Mutations in a minibinder designed against an Alicyclobacillus FMN reductase

A glutamate on a strand near the C-terminus stood out in the site on the target, an NADPH-dependent FMN reductase from Alicyclobacillus, because a 66-residue minibinder met it with both backbone and side chains. All structures were computed, and every change in binding reflects a prediction for that variant rather than a measurement.

Target sequence: MAKITIISGSPSKNSRTEKFIRYLETKLHASDAQIHRIFVRDFSSDDLVYANFESDAIRDSIQEIEESDAVVVATPVYKAAYTGLLKIYLDMLPQGIFTSKIIYPLVVGGSPAHLLVIDYALKPILCALGARTILPGIYCLDSQVSEDGQGGISVQGDLKKRFDSGIEELLNRMLPNQTNEQLYVGGNRS

Starting binder: SNEEDYVIYRVYARIAGIRRRIKLWVHKGAPIPDPENLTVDEVRAILREGYGTDDVRVLLFFRLAQ

Backbone model:
């Protein structure tokens, strides 16, 4: 069974970052993937600020990452980069933790001017942590999402296509096909 | 057998315990309300009938460019 860890660097439970994470989860919740979530905001602030490597919560989170096939790294854009909250947690991770992992960046911002934040801010740190397979990921604009009236979100137009394509690439890398098959519905077969 | 008569989807599913990557060819005249915009429930039903099993979990599907 494939294992996915989602790391959220958002400081808020009600952020658009969290809404996009839930949307991603609905696309993956077909029961074949085991999903683990790490909300950096939920760690003890003392453990993060003072780098308490003896923290059971921090050690358990590292083990979840080590057991994962893929890691989603989710963050809002803060100051043209990722959040400081994400960075504090990443600073506590073992140097090679991402070497065998498929990394999927999920970045949420309010401006198209920050489209390159994945390439110029996030990827260098992921590479420093040993990442060798970093997917293009997704940059989500706040304006491309609205609430669907059922507690979820509605994702507009080309953002939906980019999410679907990104999830396909993640699944291809993480859950290699056992078969490649074709199925026809209707048509002139007789 | 003409590709232009079909709408083509990529489907990832677990069917009878096997992970499958499926190219789904839906004829534009098929008895489906909107072959160009399938719902997940319609895809699941198609797979259940096509594979002869109720053990179908749709992981992801999307329309391929033609």
């Amino acid at each position: 069974m494939a294992k996915i860890t989602i790391i959220s660097g958002s400081p808020s439970k009600n952020s658009r970052t969290e809404k996009f994470i839930r949307y991603l989860e609905t696309k993956l919740h077909a029961s074949d993937a085991q999903i683990h979530r790490i909300f950096v905001r939920d760690f003890s602030s003392d453990d993060l600020v003072y780098a308490n490597f003896e923290s059971d919560a921090i050690r358990d989170s590292i083990q979840e990452i080590e057991e994962s096939d893929a890691v989603v790294v989710a963050t809002p854009v803060y100051k043209a980069a990722y959040t400081g909250l994400l960075k504090i947690y990443l600073d506590m991770l073992p140097q090679g933790i991402f070497t065998s992992k498929i990394i999927y960046p999920l970045v949420v911002g309010g401006s198209p001017a920050h489209l390159l934040v994945i390439d110029y801010a996030l990827k260098p740190i992921l590479c420093a942590l040993g990442a060798r397979t970093i997917l293009p990921g997704i940059y989500c604009l706040d304006s491309q999402v609205s609430e669907d009236g059922q507690g979820g979100i509605s994702v507009q137009g080309d953002l939906k296509k980019r999410f679907d394509s990104g999830i396909e690439e993640l699944l291809n890398r993480m859950l290699p096909n056992q078969t490649n098959e074709q199925l026809y519905v209707g048509g002139n077969r007789s | 057998s003409n590709e232009e008569d079909y709408v083509i989807y990529r489907v990832y599913a677990r069917i009878a315990g096997i992970r499958r990557r499926i190219k789904l060819w839906v004829h534009k005249g098929a008895p489906i309300p909107d072959p160009e915009n399938l719902t997940v429930d319609e895809v699941r039903a198609i797979l259940r009938e096509g594979y002869g099993t109720d053990d179908v979990r749709v992981l992801l599907f999307f329309r391929l460019a033609q």

This glutamate was Glu181. The binder's second strand paired with the target from Thr179 to Val185, while its first and third strands touched the helix bearing target Glu168. Each design was compared with the parent sequence, the best up to that point.

The design containing lysine in place of Ile18 and glutamate in place of Lys23 was predicted to bind more loosely. Ile18 had made no steady contact, whereas Lys23 had formed backbone hydrogen bonds with target Glu181 and Leu183. No reliable pose emerged. A negative charge near Glu181 may have been unfavorable, but the mutations were not separated.

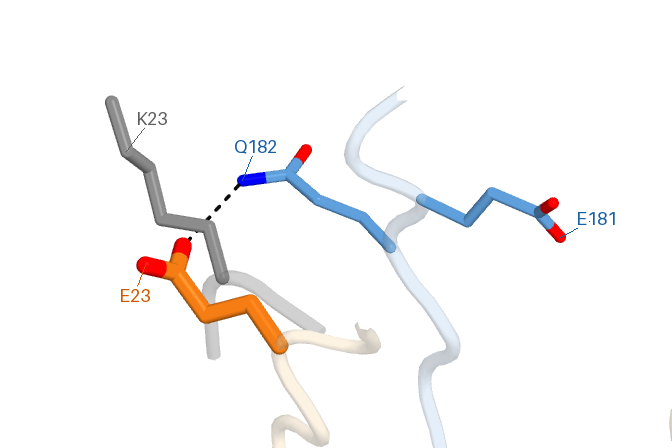
Glutamate in place of Lys23 near target Glu181 and Gln182, with the old side chain gray, the new one orange and target residues blue. In every panel, a dashed line is a polar contact in that particular model; a bond that most other predictions lack is treated as absent in the text.

Leucine in place of Arg20 reduced predicted binding. The arginine had formed a salt bridge with target Glu181, which leucine cannot do, and the variant could not be placed with confidence.

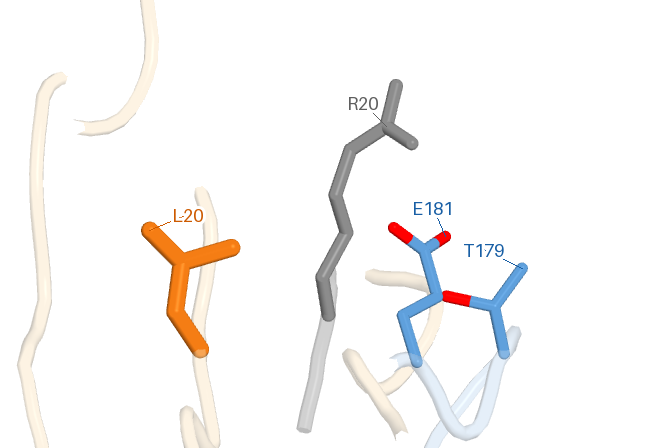
Leucine in place of Arg20, overlaid on the parent pose near target Thr179 and Glu181.

For leucine in place of Tyr6 with phenylalanine in place of Arg14, the prediction was weaker binding. Tyr6 had rested against target Tyr184, and Arg14 had no steady partner. Losing the aromatic contact may have mattered, although the uncertain pose and paired mutations left the cause open.

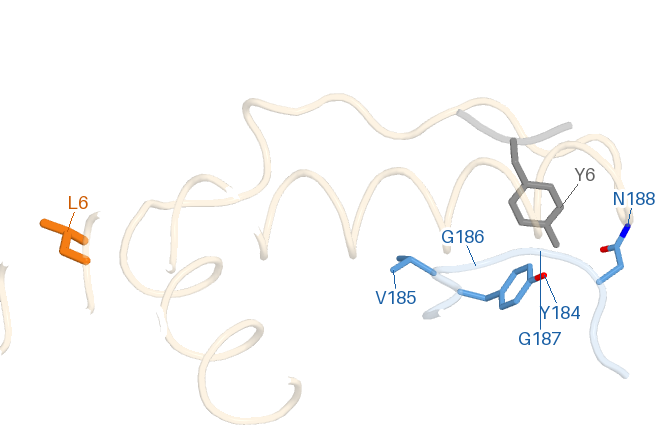
Leucine in place of Tyr6, overlaid on the parent pose beside target Tyr184 to Asn188.

With arginine in place of Tyr51, the modelled interaction lost strength. From the binder's helix, the tyrosine had packed against target Glu181 and hydrogen bonded to it. Arginine offered a complementary charge yet gave no dependable pose, suggesting that the ring's shape mattered.

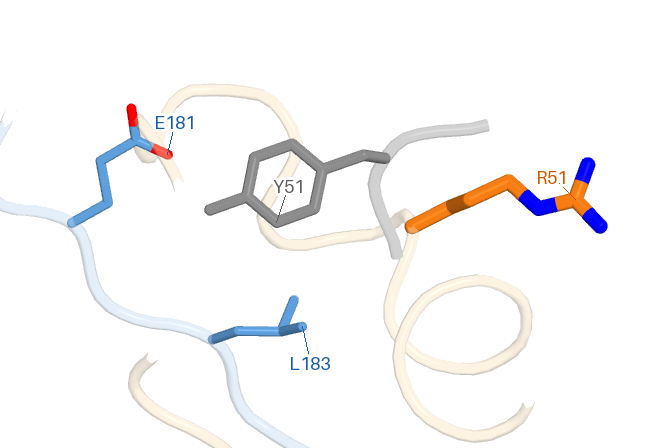
Arginine in place of Tyr51, overlaid on the parent pose near target Glu181 and Leu183.

Isoleucine in place of Arg19, combined with methionine in place of Leu24, impaired predicted binding. In the second strand, Arg19 had touched target Leu175 and Gln178, and Leu24 had touched Leu183. The variant's placement was uncertain, and either mutation could have been responsible.

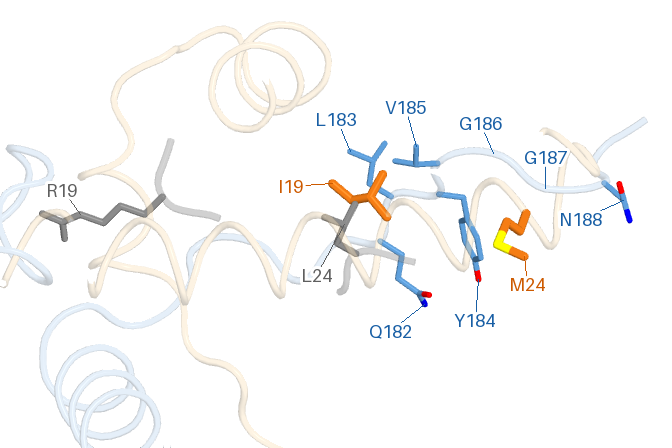
Isoleucine in place of Arg19 and methionine in place of Leu24, overlaid on the parent pose along target Gln182 to Asn188.

Relative to the parent sequence, leucine in place of Val58 with tyrosine in place of Phe62 left the computed association about the same. Val58 had only grazed target Ala30, whereas Leu58 made backbone hydrogen bonds with Asp32. Tyr62 lay against target Glu168, as phenylalanine had. The added bonds brought no clear advantage, and neither mutation was kept.

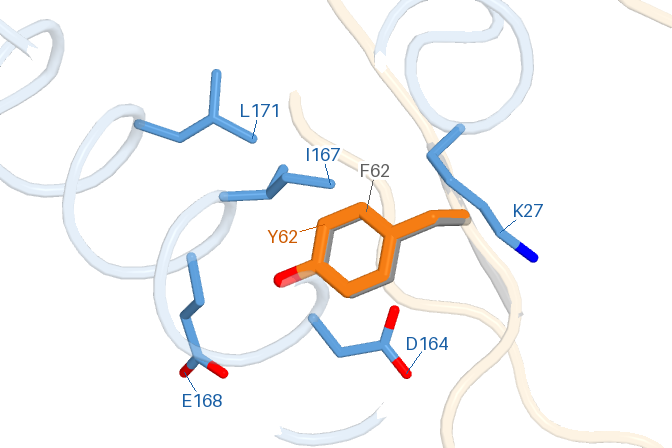
Tyrosine in place of Phe62 near target Asp164, Glu168 and Leu171, with the old binder overlaid on the new pose.

The design containing histidine in place of Trp25 was predicted to bind about as tightly as its parent. Histidine preserved the hydrogen bond to target Gln182, the backbone pairing with Leu183 and Val185, and the packing on Tyr184. A smaller ring apparently sufficed, but the parent was retained.

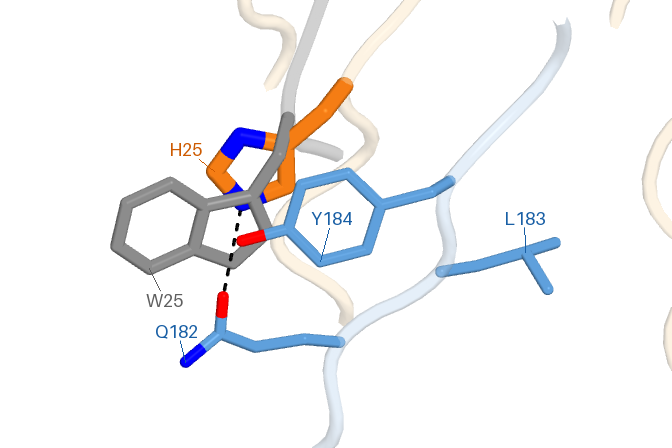
Histidine in place of Trp25 beside target Gln182, Leu183 and Tyr184.

Asparagine in place of Arg20 lowered predicted binding. Like leucine, it yielded no trustworthy pose. Polarity alone thus seemed insufficient, and target Glu181 probably called for arginine's reach and positive charge.

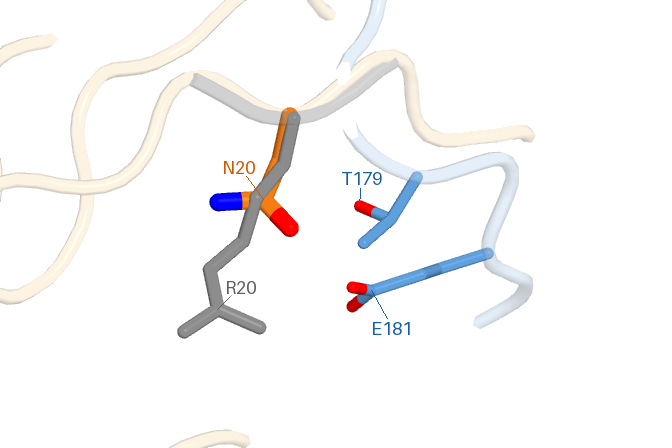
Asparagine in place of Arg20, overlaid on the parent pose near target Thr179 and Glu181.

For histidine in place of Tyr12 with leucine in place of Arg21, the prediction was reduced binding. Tyr12 had hydrogen bonded to target Glu168 and touched Asn172, while Arg21 had paired through its backbone with Thr179 and Glu181. Without a reliable pose, the loss could not be assigned to either mutation.

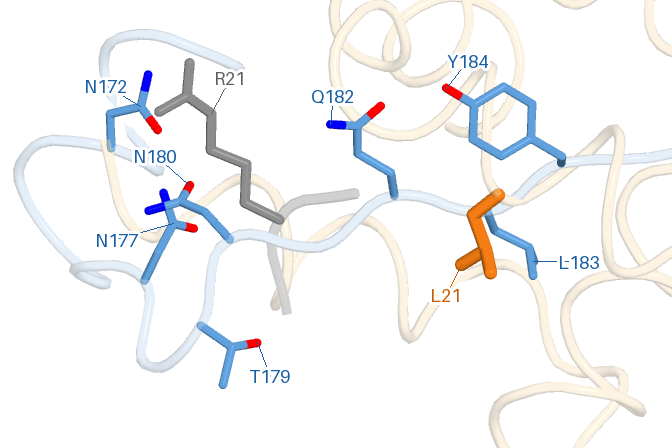
Leucine in place of Arg21, overlaid on the parent pose near target Asn172, Asn177 and Thr179.

With glutamine in place of Arg19 and tyrosine in place of Phe61, the modelled interaction gained greatly in strength. Gln19 exchanged arginine's packing on target Leu175 and Gln178 for backbone pairing with Thr179. Phe61 had lacked a steady contact, but Tyr61 packed on target His29 and paired with its backbone. Binder Arg10 also gained a salt bridge to Glu168, while Tyr12 left that residue for Leu175. Backbone bonding on both sides of the site may explain the gain, although neither mutation was tested alone. This design became the parent sequence.

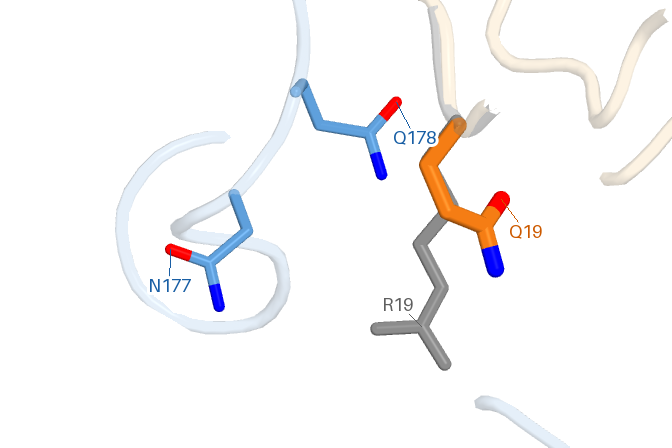
Glutamine in place of Arg19 near target Asn177 and Gln178, with the old binder overlaid on the new pose.

Glycine in place of Ala13, together with isoleucine in place of Arg63, severely impaired predicted binding. Position 13 had no steady contact before or after, and Ile63 kept the backbone hydrogen bond to target Lys27. Binder Val58 and Phe62 lost packing on Ser31 and Asp164, respectively. The mutated residues' contacts did not explain the drop, though glycine may have loosened the first strand.

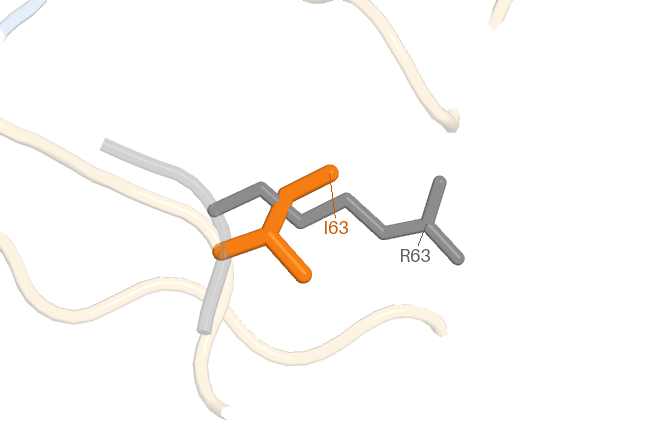
Isoleucine in place of Arg63, with no target residue close enough to be drawn.

Relative to the parent sequence, asparagine in place of Leu59 greatly weakened the computed association. Leucine had packed on target Leu175 and made backbone hydrogen bonds with the loop from Ser31 to Ala33, which asparagine merely brushed. A hydrophobic side chain here probably helped hold the third strand in position to pair.

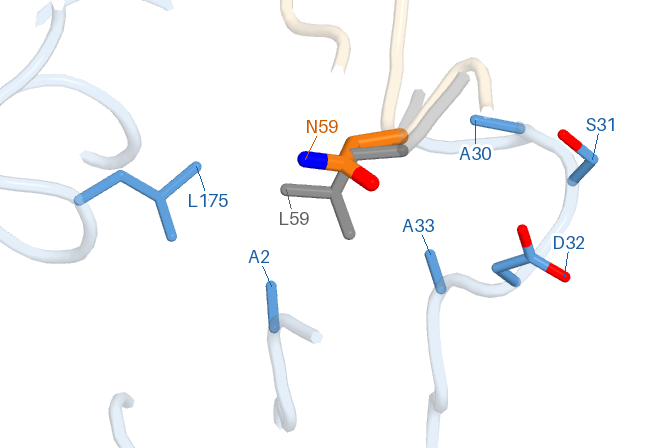
Asparagine in place of Leu59 beside target Ala30 to Ala33 and Leu175.

The design containing phenylalanine in place of Leu24 was predicted to bind far more loosely. The ring still touched target Leu183, but backbone hydrogen bonds were lost elsewhere, from binder Arg20 to Gln178, Val58 to Ser31 and Leu59 to Asp32. The extra bulk may have shifted the binder, although the local contact offered no explanation.

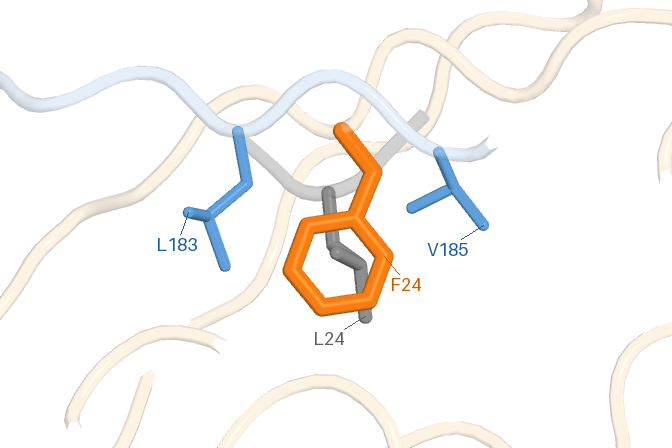
Phenylalanine in place of Leu24 near target Leu183 and Val185.

Phenylalanine in place of Leu60 boosted predicted binding. Leucine had touched target Ala33 and Leu171, and the ring extended this to Ala2, Ile4, Leu28, Ala30, Ile35, Met174 and Leu175, apparently filling a hydrophobic pocket more completely. The backbone bonds lost in the previous design were lost here too, so their absence alone was unlikely to explain that decline. This design became the parent sequence.

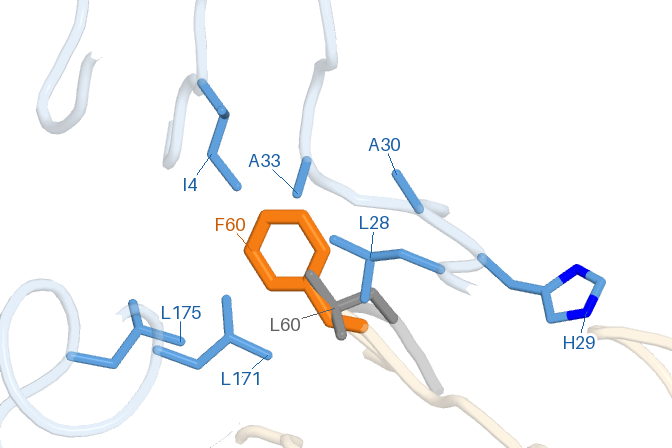
Phenylalanine in place of Leu60 among target Ile4, Leu28, Ala33, Leu171 and Leu175.

For tryptophan in place of Tyr61 with phenylalanine in place of Gln66, the prediction was weaker binding. Trp61 kept tyrosine's contacts with target His29, and position 66 remained without a steady partner. Binder Arg57 lost its salt bridge to Asp32, and Val40 and Ala65 lost packing on Ser31 and Lys160. Which mutation caused these changes was unclear.

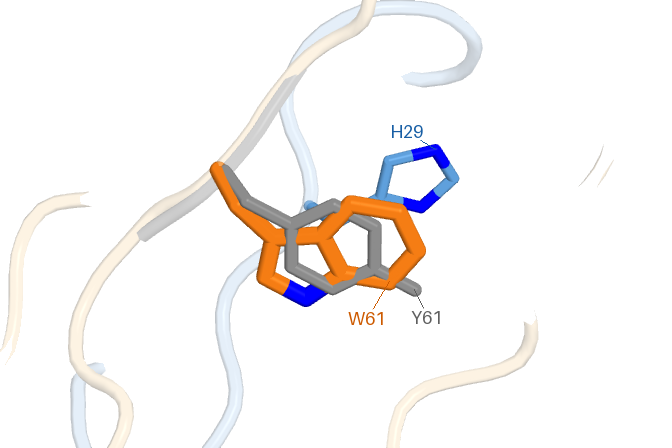
Tryptophan in place of Tyr61 beside target His29.

With alanine in place of Tyr12, the modelled interaction lost much of its strength. Tyrosine had covered target Leu171 and Leu175 and hydrogen bonded to Asn172, whereas alanine scarcely reached Leu175. Binder Phe60 also lost contact with Ile35. The tyrosine probably supplied both hydrophobic cover and a polar anchor on the helix.

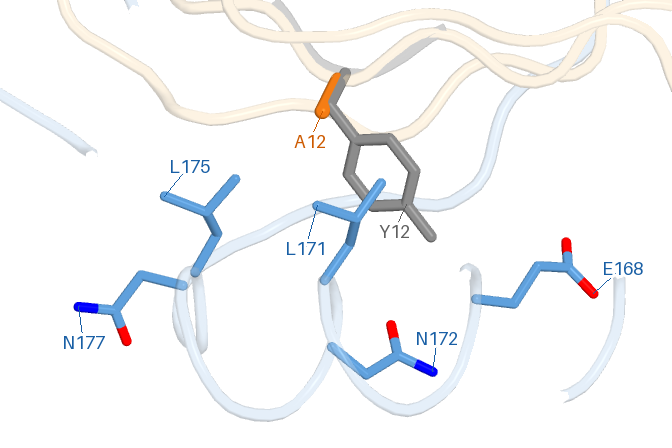
Alanine in place of Tyr12 near target Leu171, Asn172 and Leu175.

The best design overall carried glutamine in place of Arg19, phenylalanine in place of Leu60 and tyrosine in place of Phe61. It had a confidently modelled interface and was predicted to bind far better than the starting binder.

Final binder: SNEEDYVIYRVYARIAGIQRRIKLWVHKGAPIPDPENLTVDEVRAILREGYGTDDVRVLFYFRLAQ

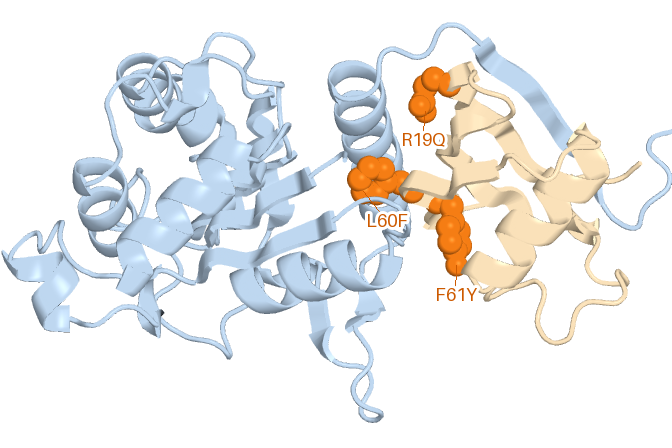
The final complex, with the target pale blue, the binder pale orange and side chains that differ from the start as orange spheres.

Overall, the predictions favored a binder that paired its backbone with both the target strand from Glu181 to Val185 and the loop from His29 to Asp32. Target Glu181 was best served by a long, positive arginine at binder position 20 and a hydrogen-bonding tyrosine at 51. The hydrophobic surface around target Leu28, Leu171 and Leu175 suited phenylalanine at binder position 60, leucine at 59 and tyrosine at 12. Gln19 and Tyr61 were favored as a pair, and position 25 accepted either tryptophan or histidine. The predictions argued against uncharged replacements for Arg20, arginine at 51, a bulky ring at 24, a small polar residue at 59 and removal of the ring at 12.